A nanobody against a Xanthomonadales peptidase M15C domain

The target was a peptidase M15C domain-containing protein from a Xanthomonadales bacterium, and the sequence used may be one domain of it.

Target: MTLRQKQSKFASMTALLIQVAYEQGYEMTIGDVWARSGHIRGSFHYKKLAIDLNLFKNGKYLKGTKAHELLGLFWESIGGTWGGRWQDGNHYSYGE

Starting nanobody: EVQLVESGGGLVQAGGSLRLSCVASGITSISDDMAWYRQPPGNERDWVATIFLGRAFYADSVKGRFTVSRDNAKNTLYLQMNSLEPEDTATYYCWDINRRIWGQGTLVTVSS

Here is the predicted structure of the unmutated complex.
């Protein structure tokens, strides 16, 4: 797949993730999607293949990798890479 | 010790159908959350379908043609594949989401 095709697939996967999150009673805000700095070297944010998502339930911000675990498992089940495996639980990427 | 075993693969003509099964050995049941992937010859493993929290999700390339389901009484995950195309030729794997284990794979070959 070309980079543009990967980005389109990533966008489609992100749509499913957000839909699942809201169906489970969460709300979200979107953190970093595209960045030129501020992430680890080789980060998929620099290729628009990663997104950081902030998670809320009942108006309360949910911190930490554990809070993202349900959504992280879903993301992995559709071919994504979830940052919770290295304690970056709000990070969702495609390709690695 | 714990293994997932796929079956039901084989050679089929384009337009045909196959049903794949995935069962666990070494444990009493498959997980509630399961997925199907496929690896075309010489290519990366691609996501096909997922059951998660009782709902089914599909890759765009198989939507409307493939159906993932479970039979809880038989502890079996199924993938019904209809209207098969040569591009569906791949080794198909089931994935246990919670245990993070892959099955052994079953080869599906779709002839034109």
């Amino acid at each position: 797949m070309t980079l543009r095709q990967k980005q389109s697939k990533f966008a489609s996967m992100t749509a499913l993730l957000i839909q699942v999150a809201y169906e489970q009673g969460y709300e979200m805000t979107i953190g970093d999607v595209w960045a030129r700095s501020g992430h680890i070297r080789g980060s998929f944010h620099y290729k628009k293949l990663a997104i950081d998502l902030n998670l809320f339930k009942n108006g309360k911000y949910l911190k930490g990798t554990k809070a993202h675990e349900l959504l992280g498992l879903f993301w992995e089940s559709i071919g994504g890479t979830w940052g919770g495996r290295w304690q970056d639980g709000n990070h969702y990427s495609y390709g690695e | 010790e714990v293994q997932l075993v796929e079956s039901g693969g084989g050679l089929v003509q384009a337009g045909g159908s196959l049903r794949l099964s995935c069962v666990a050995s070494g444990i009493t049941s498959i997980s509630d959350d399961m997925a199907w992937y496929r690896q075309p010859p010489g290519n990366e493993r691609d996501w096909v379908a997922t059951i998660f929290l009782g709902r089914a999700f599909y890759a765009d390339s198989v939507k409307g043609r493939f159906t993932v389901s479970r039979d809880n009484a038989k502890n079996t995950l199924y993938l019904q594949m209809n209207s098969l195309e040569p591009e569906d030729t791949a080794t198909y794997y089931c994935w246990d989401i919670n245990r993070r284990i892959w099955g052994q794979g079953t080869l599906v070959t779709v002839s034109s």

The site was mostly helical. Target Leu16, Val20, Leu70, Leu73, Phe74 and Ile78 offered nonpolar surface, alongside polar Gln24 and Ser77 and charged Glu23, Glu76 and Arg85. Every structure and binding outcome here came from calculation, and none was measured. Residues are numbered sequentially along each chain, without an antibody numbering scheme. All changes were in the binder, and each mutant was built from and compared with the running best, initially the starting nanobody.

The first mutant combined Phe57Met in CDR2 with Ile97Asp and Arg100Gln in CDR3, and predicted binding was far weaker. Binder Phe57 had rested against target Val20 and Phe74, Ile97 against Leu73 and Ser77, and Arg100 had formed a salt bridge with Glu76. The mutant could not be placed reliably. Losing a ring, putting a charge beside leucine and removing an ion pair could each have contributed.

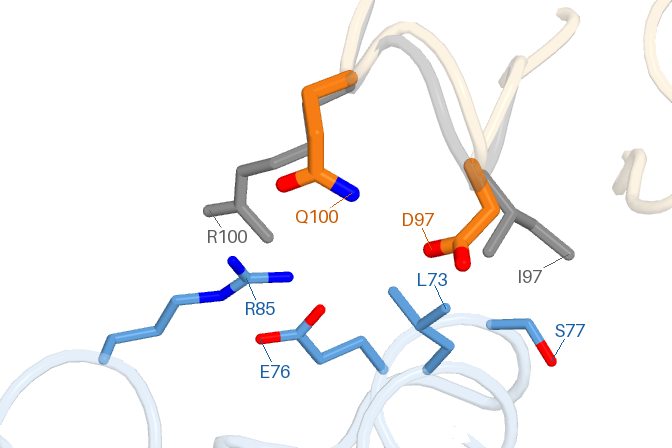
Ile97Asp and Arg100Gln laid onto the earlier pose near target Leu73, Glu76, Ser77 and Arg85, with old side chains gray, new ones orange and target residues blue. These views use one predicted model apiece and draw its polar contacts as dashes; some don't hold up in repeat predictions, and the text doesn't count them.

Thr50Gly in CDR2, together with Ile97Val and Arg100Gln, was strongly disfavored by the calculation. Binder Thr50 had touched target Ser77 and hydrogen bonded to its backbone. Glycine has no side chain for either job, while valine shortened position 97 and glutamine removed the charge at 100. No dependable complex emerged, and the three effects could not be separated.

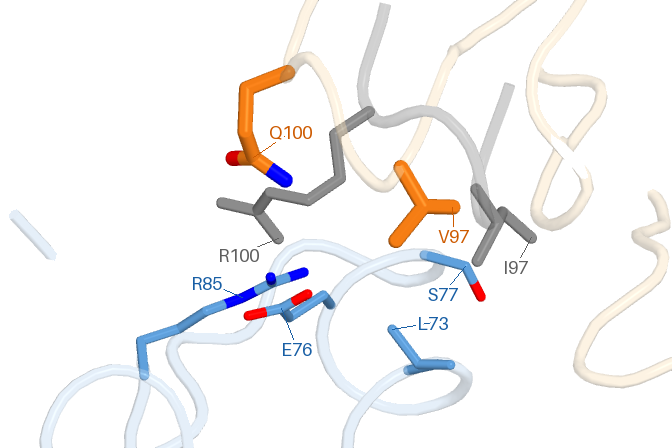
Ile97Val and Arg100Gln with target Leu73, Glu76, Ser77 and Arg85.

With Ile97Trp alone, predicted binding became much weaker. The model found no convincing arrangement, perhaps because the large indole could not fit where isoleucine had met target Leu73 and Ser77.

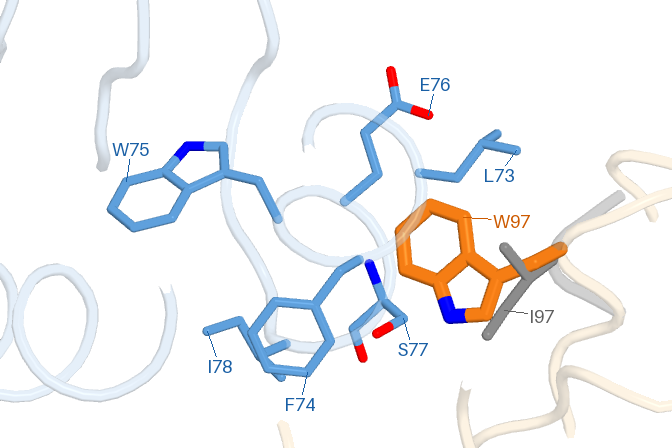
Ile97Trp laid onto the earlier pose, with target Leu73 through Ile78.

Asp32Tyr in CDR1, Phe57Ile and Arg100Lys together gave far weaker predicted binding. Binder Asp32 had made no lasting contact with the target. The other changes kept a hydrophobe facing target Val20 and Phe74 and a positive charge for Glu76, but altered their shapes. The binding mode became uncertain, and no single change could be blamed.

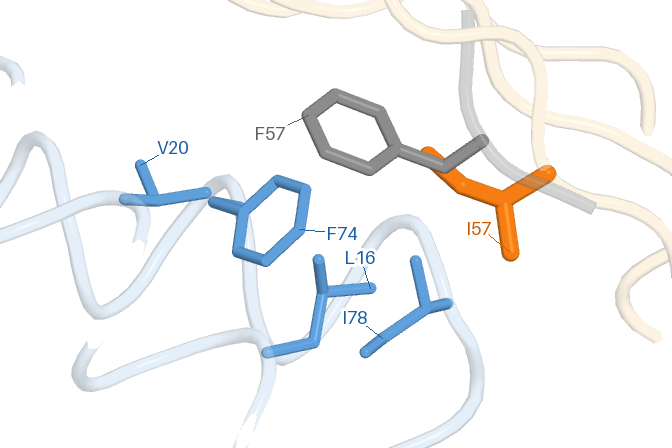
Phe57Ile with target Leu16, Val20, Phe74 and Ile78.

The calculation strongly disfavored Ile97Ala, which also lacked a reliable placement. A methyl group was probably too small to cover target Leu73 and Ser77. Taken with the tryptophan result, this suggested limits on size in both directions.

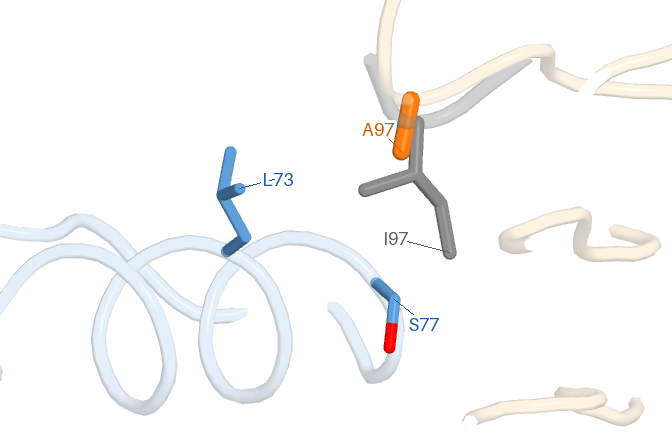
Ile97Ala laid onto the earlier pose beside target Leu73 and Ser77.

For Phe52Ile in CDR2, combined with Ile97Arg and Arg100Tyr, predicted binding was far weaker. Binder Phe52 had lain across target Leu70, Leu73 and Phe74. Isoleucine kept that position nonpolar, whereas arginine brought a long, charged chain toward Leu73 and tyrosine gave up the ion pair with Glu76. Without a trustworthy structure, their individual costs remained unknown.

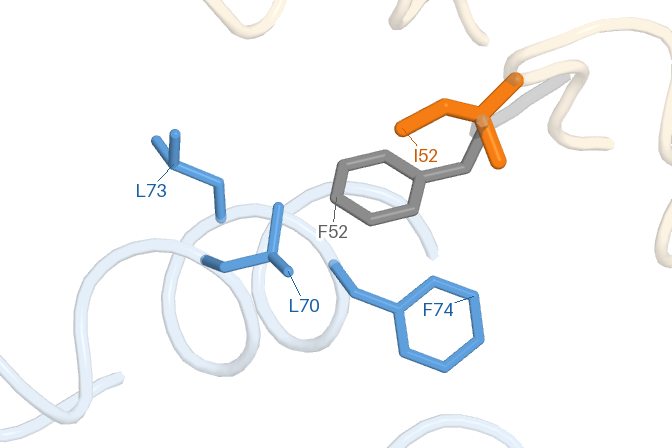
Phe52Ile laid onto the earlier pose near target Leu70, Leu73 and Phe74.

Phe57Leu on its own was heavily disfavored by the calculation, and the binder had no well-defined position. Leucine is also hydrophobic, so the contact with target Val20 and Phe74 seemed to need the reach or flat face of the ring.

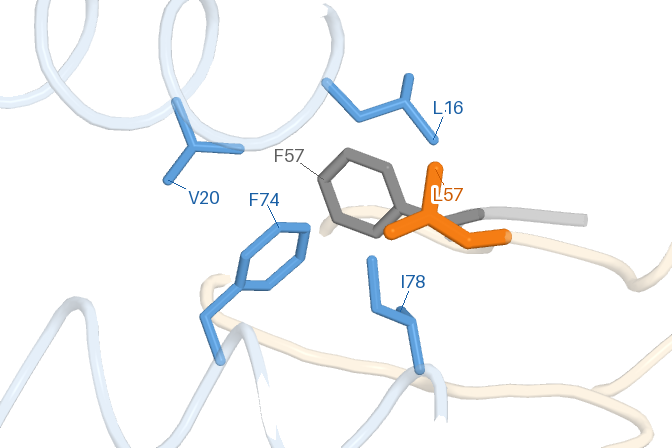
Phe57Leu with target Leu16, Val20, Phe74 and Ile78.

Arg55Ser in CDR2 left predicted binding about the same, so it was not kept. The salt bridge to target Glu23 disappeared and serine found no regular partner, while binder Phe52 gained contact with target Val20. Either that gain compensated or the bridge was worth little, as is common for ion pairs exposed to water.

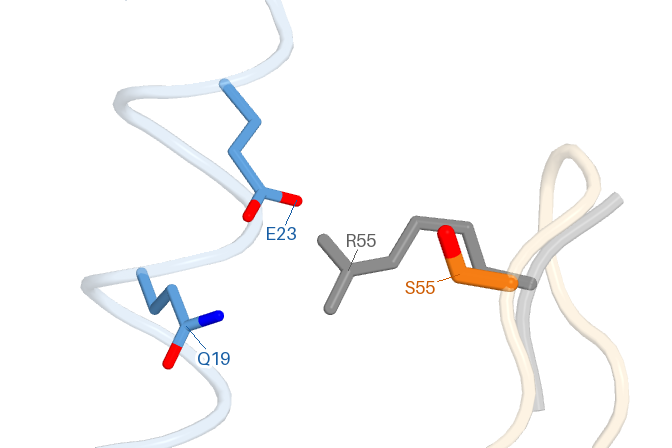
Arg55Ser near target Gln19 and Glu23.

Thr50Gly by itself made predicted binding much weaker, with no credible complex. This change was therefore enough to account for the second mutant's result. Losing the side chain that met target Ser77 was a likely cause, although glycine may also have loosened the binder's backbone.

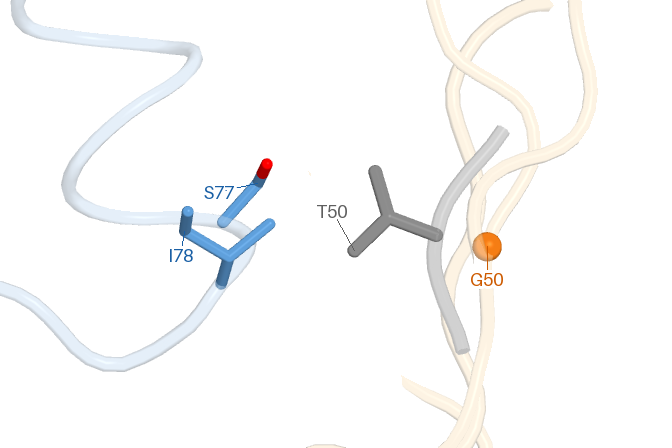
Thr50Gly beside target Ser77 and Ile78.

Leu53Asn in CDR2 was strongly disfavored by the calculation. Binder Leu53 had leaned on target Gln24 and Leu70, and the mutant could not be positioned with confidence. Asparagine is similar in size but polar, and its amide was probably a poor partner for Leu70.

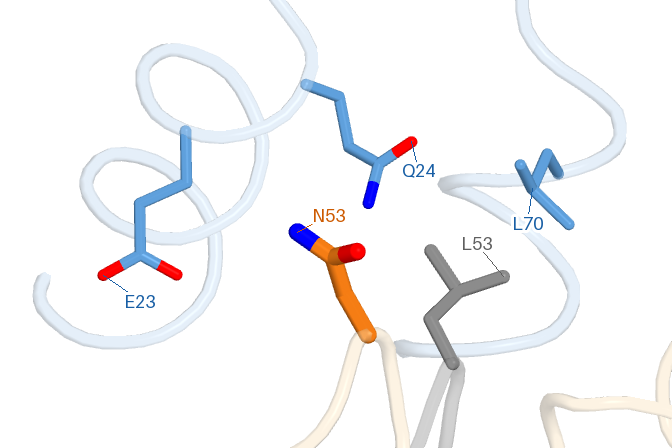
Leu53Asn with target Glu23, Gln24 and Leu70.

Predicted binding was far weaker with Arg100Trp. The arginine had paired with target Glu76 while lying close to the like charge of Arg85. Tryptophan touched both, but the salt bridge was gone, as was a hydrogen bond from binder framework Tyr37 to the backbone of target Ser77. Removing the possible repulsion apparently did not repay those losses.

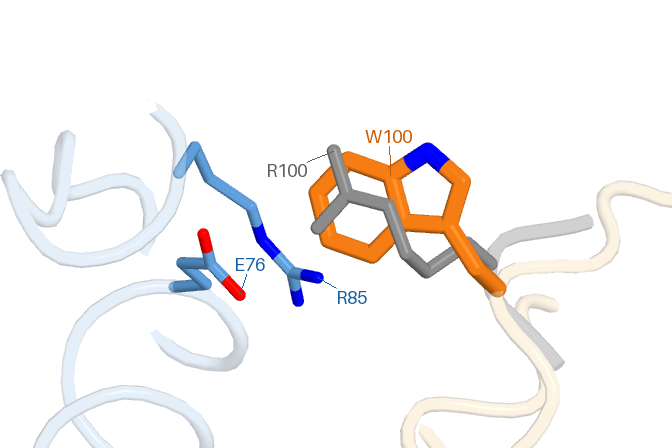
Arg100Trp with target Glu76 and Arg85.

Arg55Lys gave stronger predicted binding and became the running best. Lysine formed a salt bridge with target Glu23, just as arginine had, so the contacts did not explain the gain.

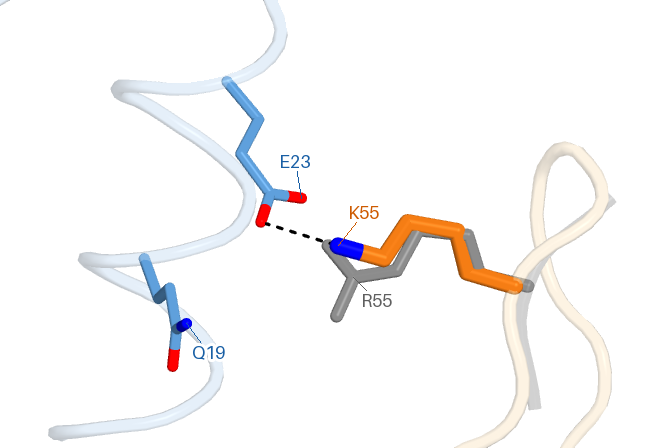
Arg55Lys near target Gln19 and Glu23.

On the Lys55 background, Arg100Phe was heavily disfavored by the calculation and yielded no reliable complex. Like tryptophan, phenylalanine could not form a salt bridge with target Glu76, which supported the inference that this pairing mattered.

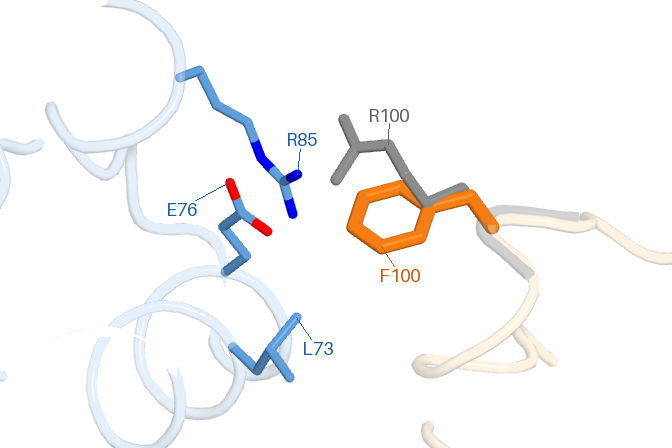
Arg100Phe laid onto the earlier pose near target Leu73, Glu76 and Arg85.

With Ile97Val, predicted binding was stronger, and the change joined Lys55 in the running best. Valine still touched target Leu73 and Ser77, so the benefit was not evident from the contacts. Being one carbon shorter but still branched, it may have fitted a space that alanine underfilled and tryptophan crowded. Its earlier appearance alongside Thr50Gly and Arg100Gln had revealed little about its own effect.

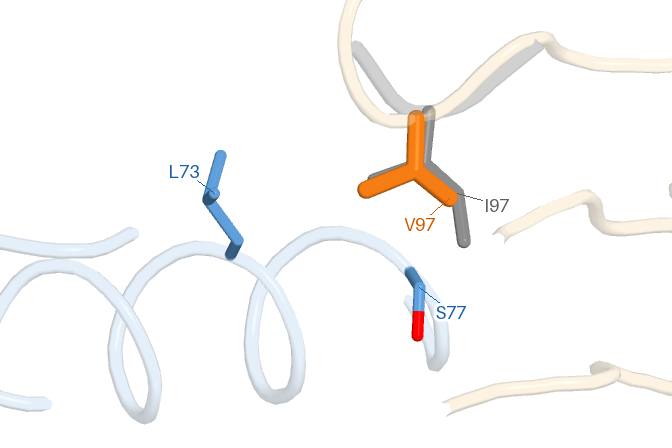
Ile97Val beside target Leu73 and Ser77.

Ile30Ser in CDR1, Thr50Ser and Phe52Ile were together favored by the calculation, and all three entered the running best. Binder position 30 had no persistent target contact before or after. Ser50 kept a hydroxyl, which glycine had lacked, and hydrogen bonded to target Ser77, where threonine had bonded to the backbone. Ile52 retained target Leu70, Leu73 and Phe74 and also reached Ser77.

The framework contacts shifted too. Binder Tyr37 gained contact with target Ile78 but lost its hydrogen bond to the Glu76 backbone and its packing against Gly79. Binder Trp47 gained target Leu16 and Phe74 while losing its bond to the Ser77 backbone. Smaller side chains may have let the nonpolar surfaces settle together, but no one change could be credited.

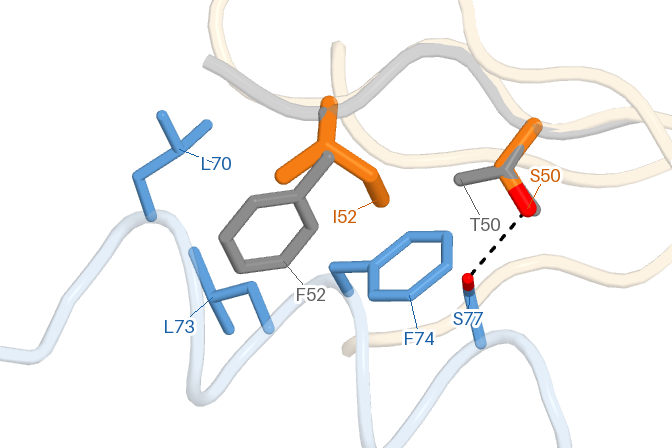
Phe52Ile and Thr50Ser, with the old binder laid onto the new pose, near target Leu70, Leu73, Phe74 and Ser77.

Phe57Ala made predicted binding far weaker. In the running best, this binder ring spanned target Val20, Gln24, Leu70 and Phe74. Alanine presumably left that surface uncovered, and the model could no longer place the nanobody convincingly.

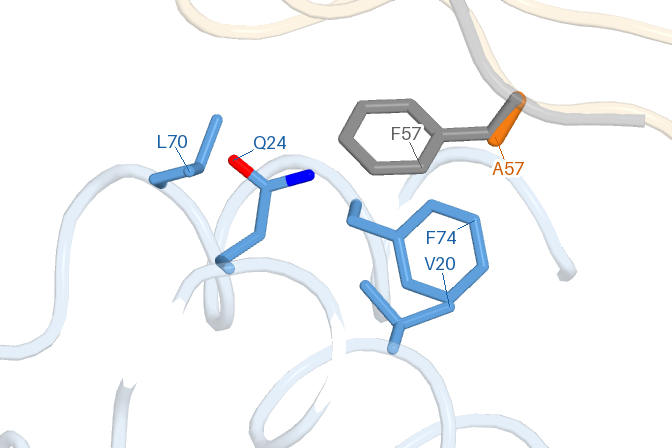
Phe57Ala laid onto the earlier pose, with target Val20, Gln24, Leu70 and Phe74.

The best design overall carried Ile30Ser, Thr50Ser, Phe52Ile, Arg55Lys and Ile97Val. Its interface was modelled with confidence, and its predicted binding was far stronger than that of the starting nanobody.

Final nanobody: EVQLVESGGGLVQAGGSLRLSCVASGITSSSDDMAWYRQPPGNERDWVASIILGKAFYADSVKGRFTVSRDNAKNTLYLQMNSLEPEDTATYYCWDVNRRIWGQGTLVTVSS

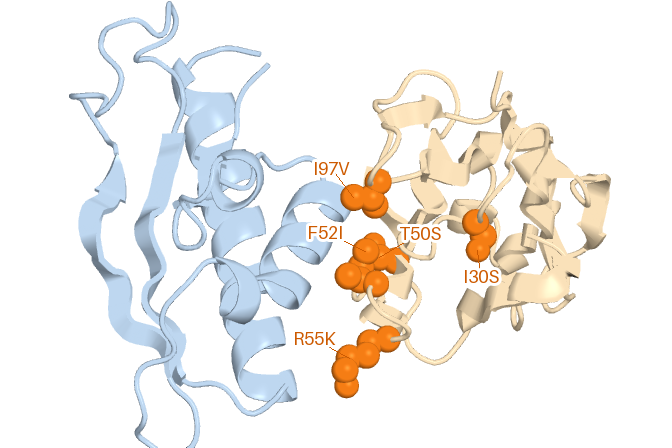
The whole final complex, with the target pale blue, the binder pale orange and side chains that differ from the start as orange spheres.

Taken together, the predictions favored well-fitted nonpolar side chains over the target's helices. Binder position 57 was best left as phenylalanine, against target Val20, Leu70 and Phe74. Ile52 covered target Leu70, Leu73 and Phe74, with binder Leu53 alongside on Glu69, Leu70 and Leu73. Position 97 suited a modest branched residue, preferably valine, next to target Ser77. Framework Trp47 and Tyr37, which were never varied, met target Ile78, and Tyr37 also hydrogen bonded to the backbone of Ser77 and Gly79.

Among polar contacts, the calculation favored a small hydroxyl side chain at binder position 50 for target Ser77, and arginine at 100 for Glu76 despite nearby Arg85, to which binder Asn98 hydrogen bonded in the final model. Position 55 was more tolerant. Lysine did best there, although it ended up hydrogen bonded to target Gln24 and touching Leu70 instead of paired with Glu23. The predictions argued against glycine at 50, polar asparagine at 53, losing the ring at 57, very small or bulky residues at 97, and aromatic replacements at 100.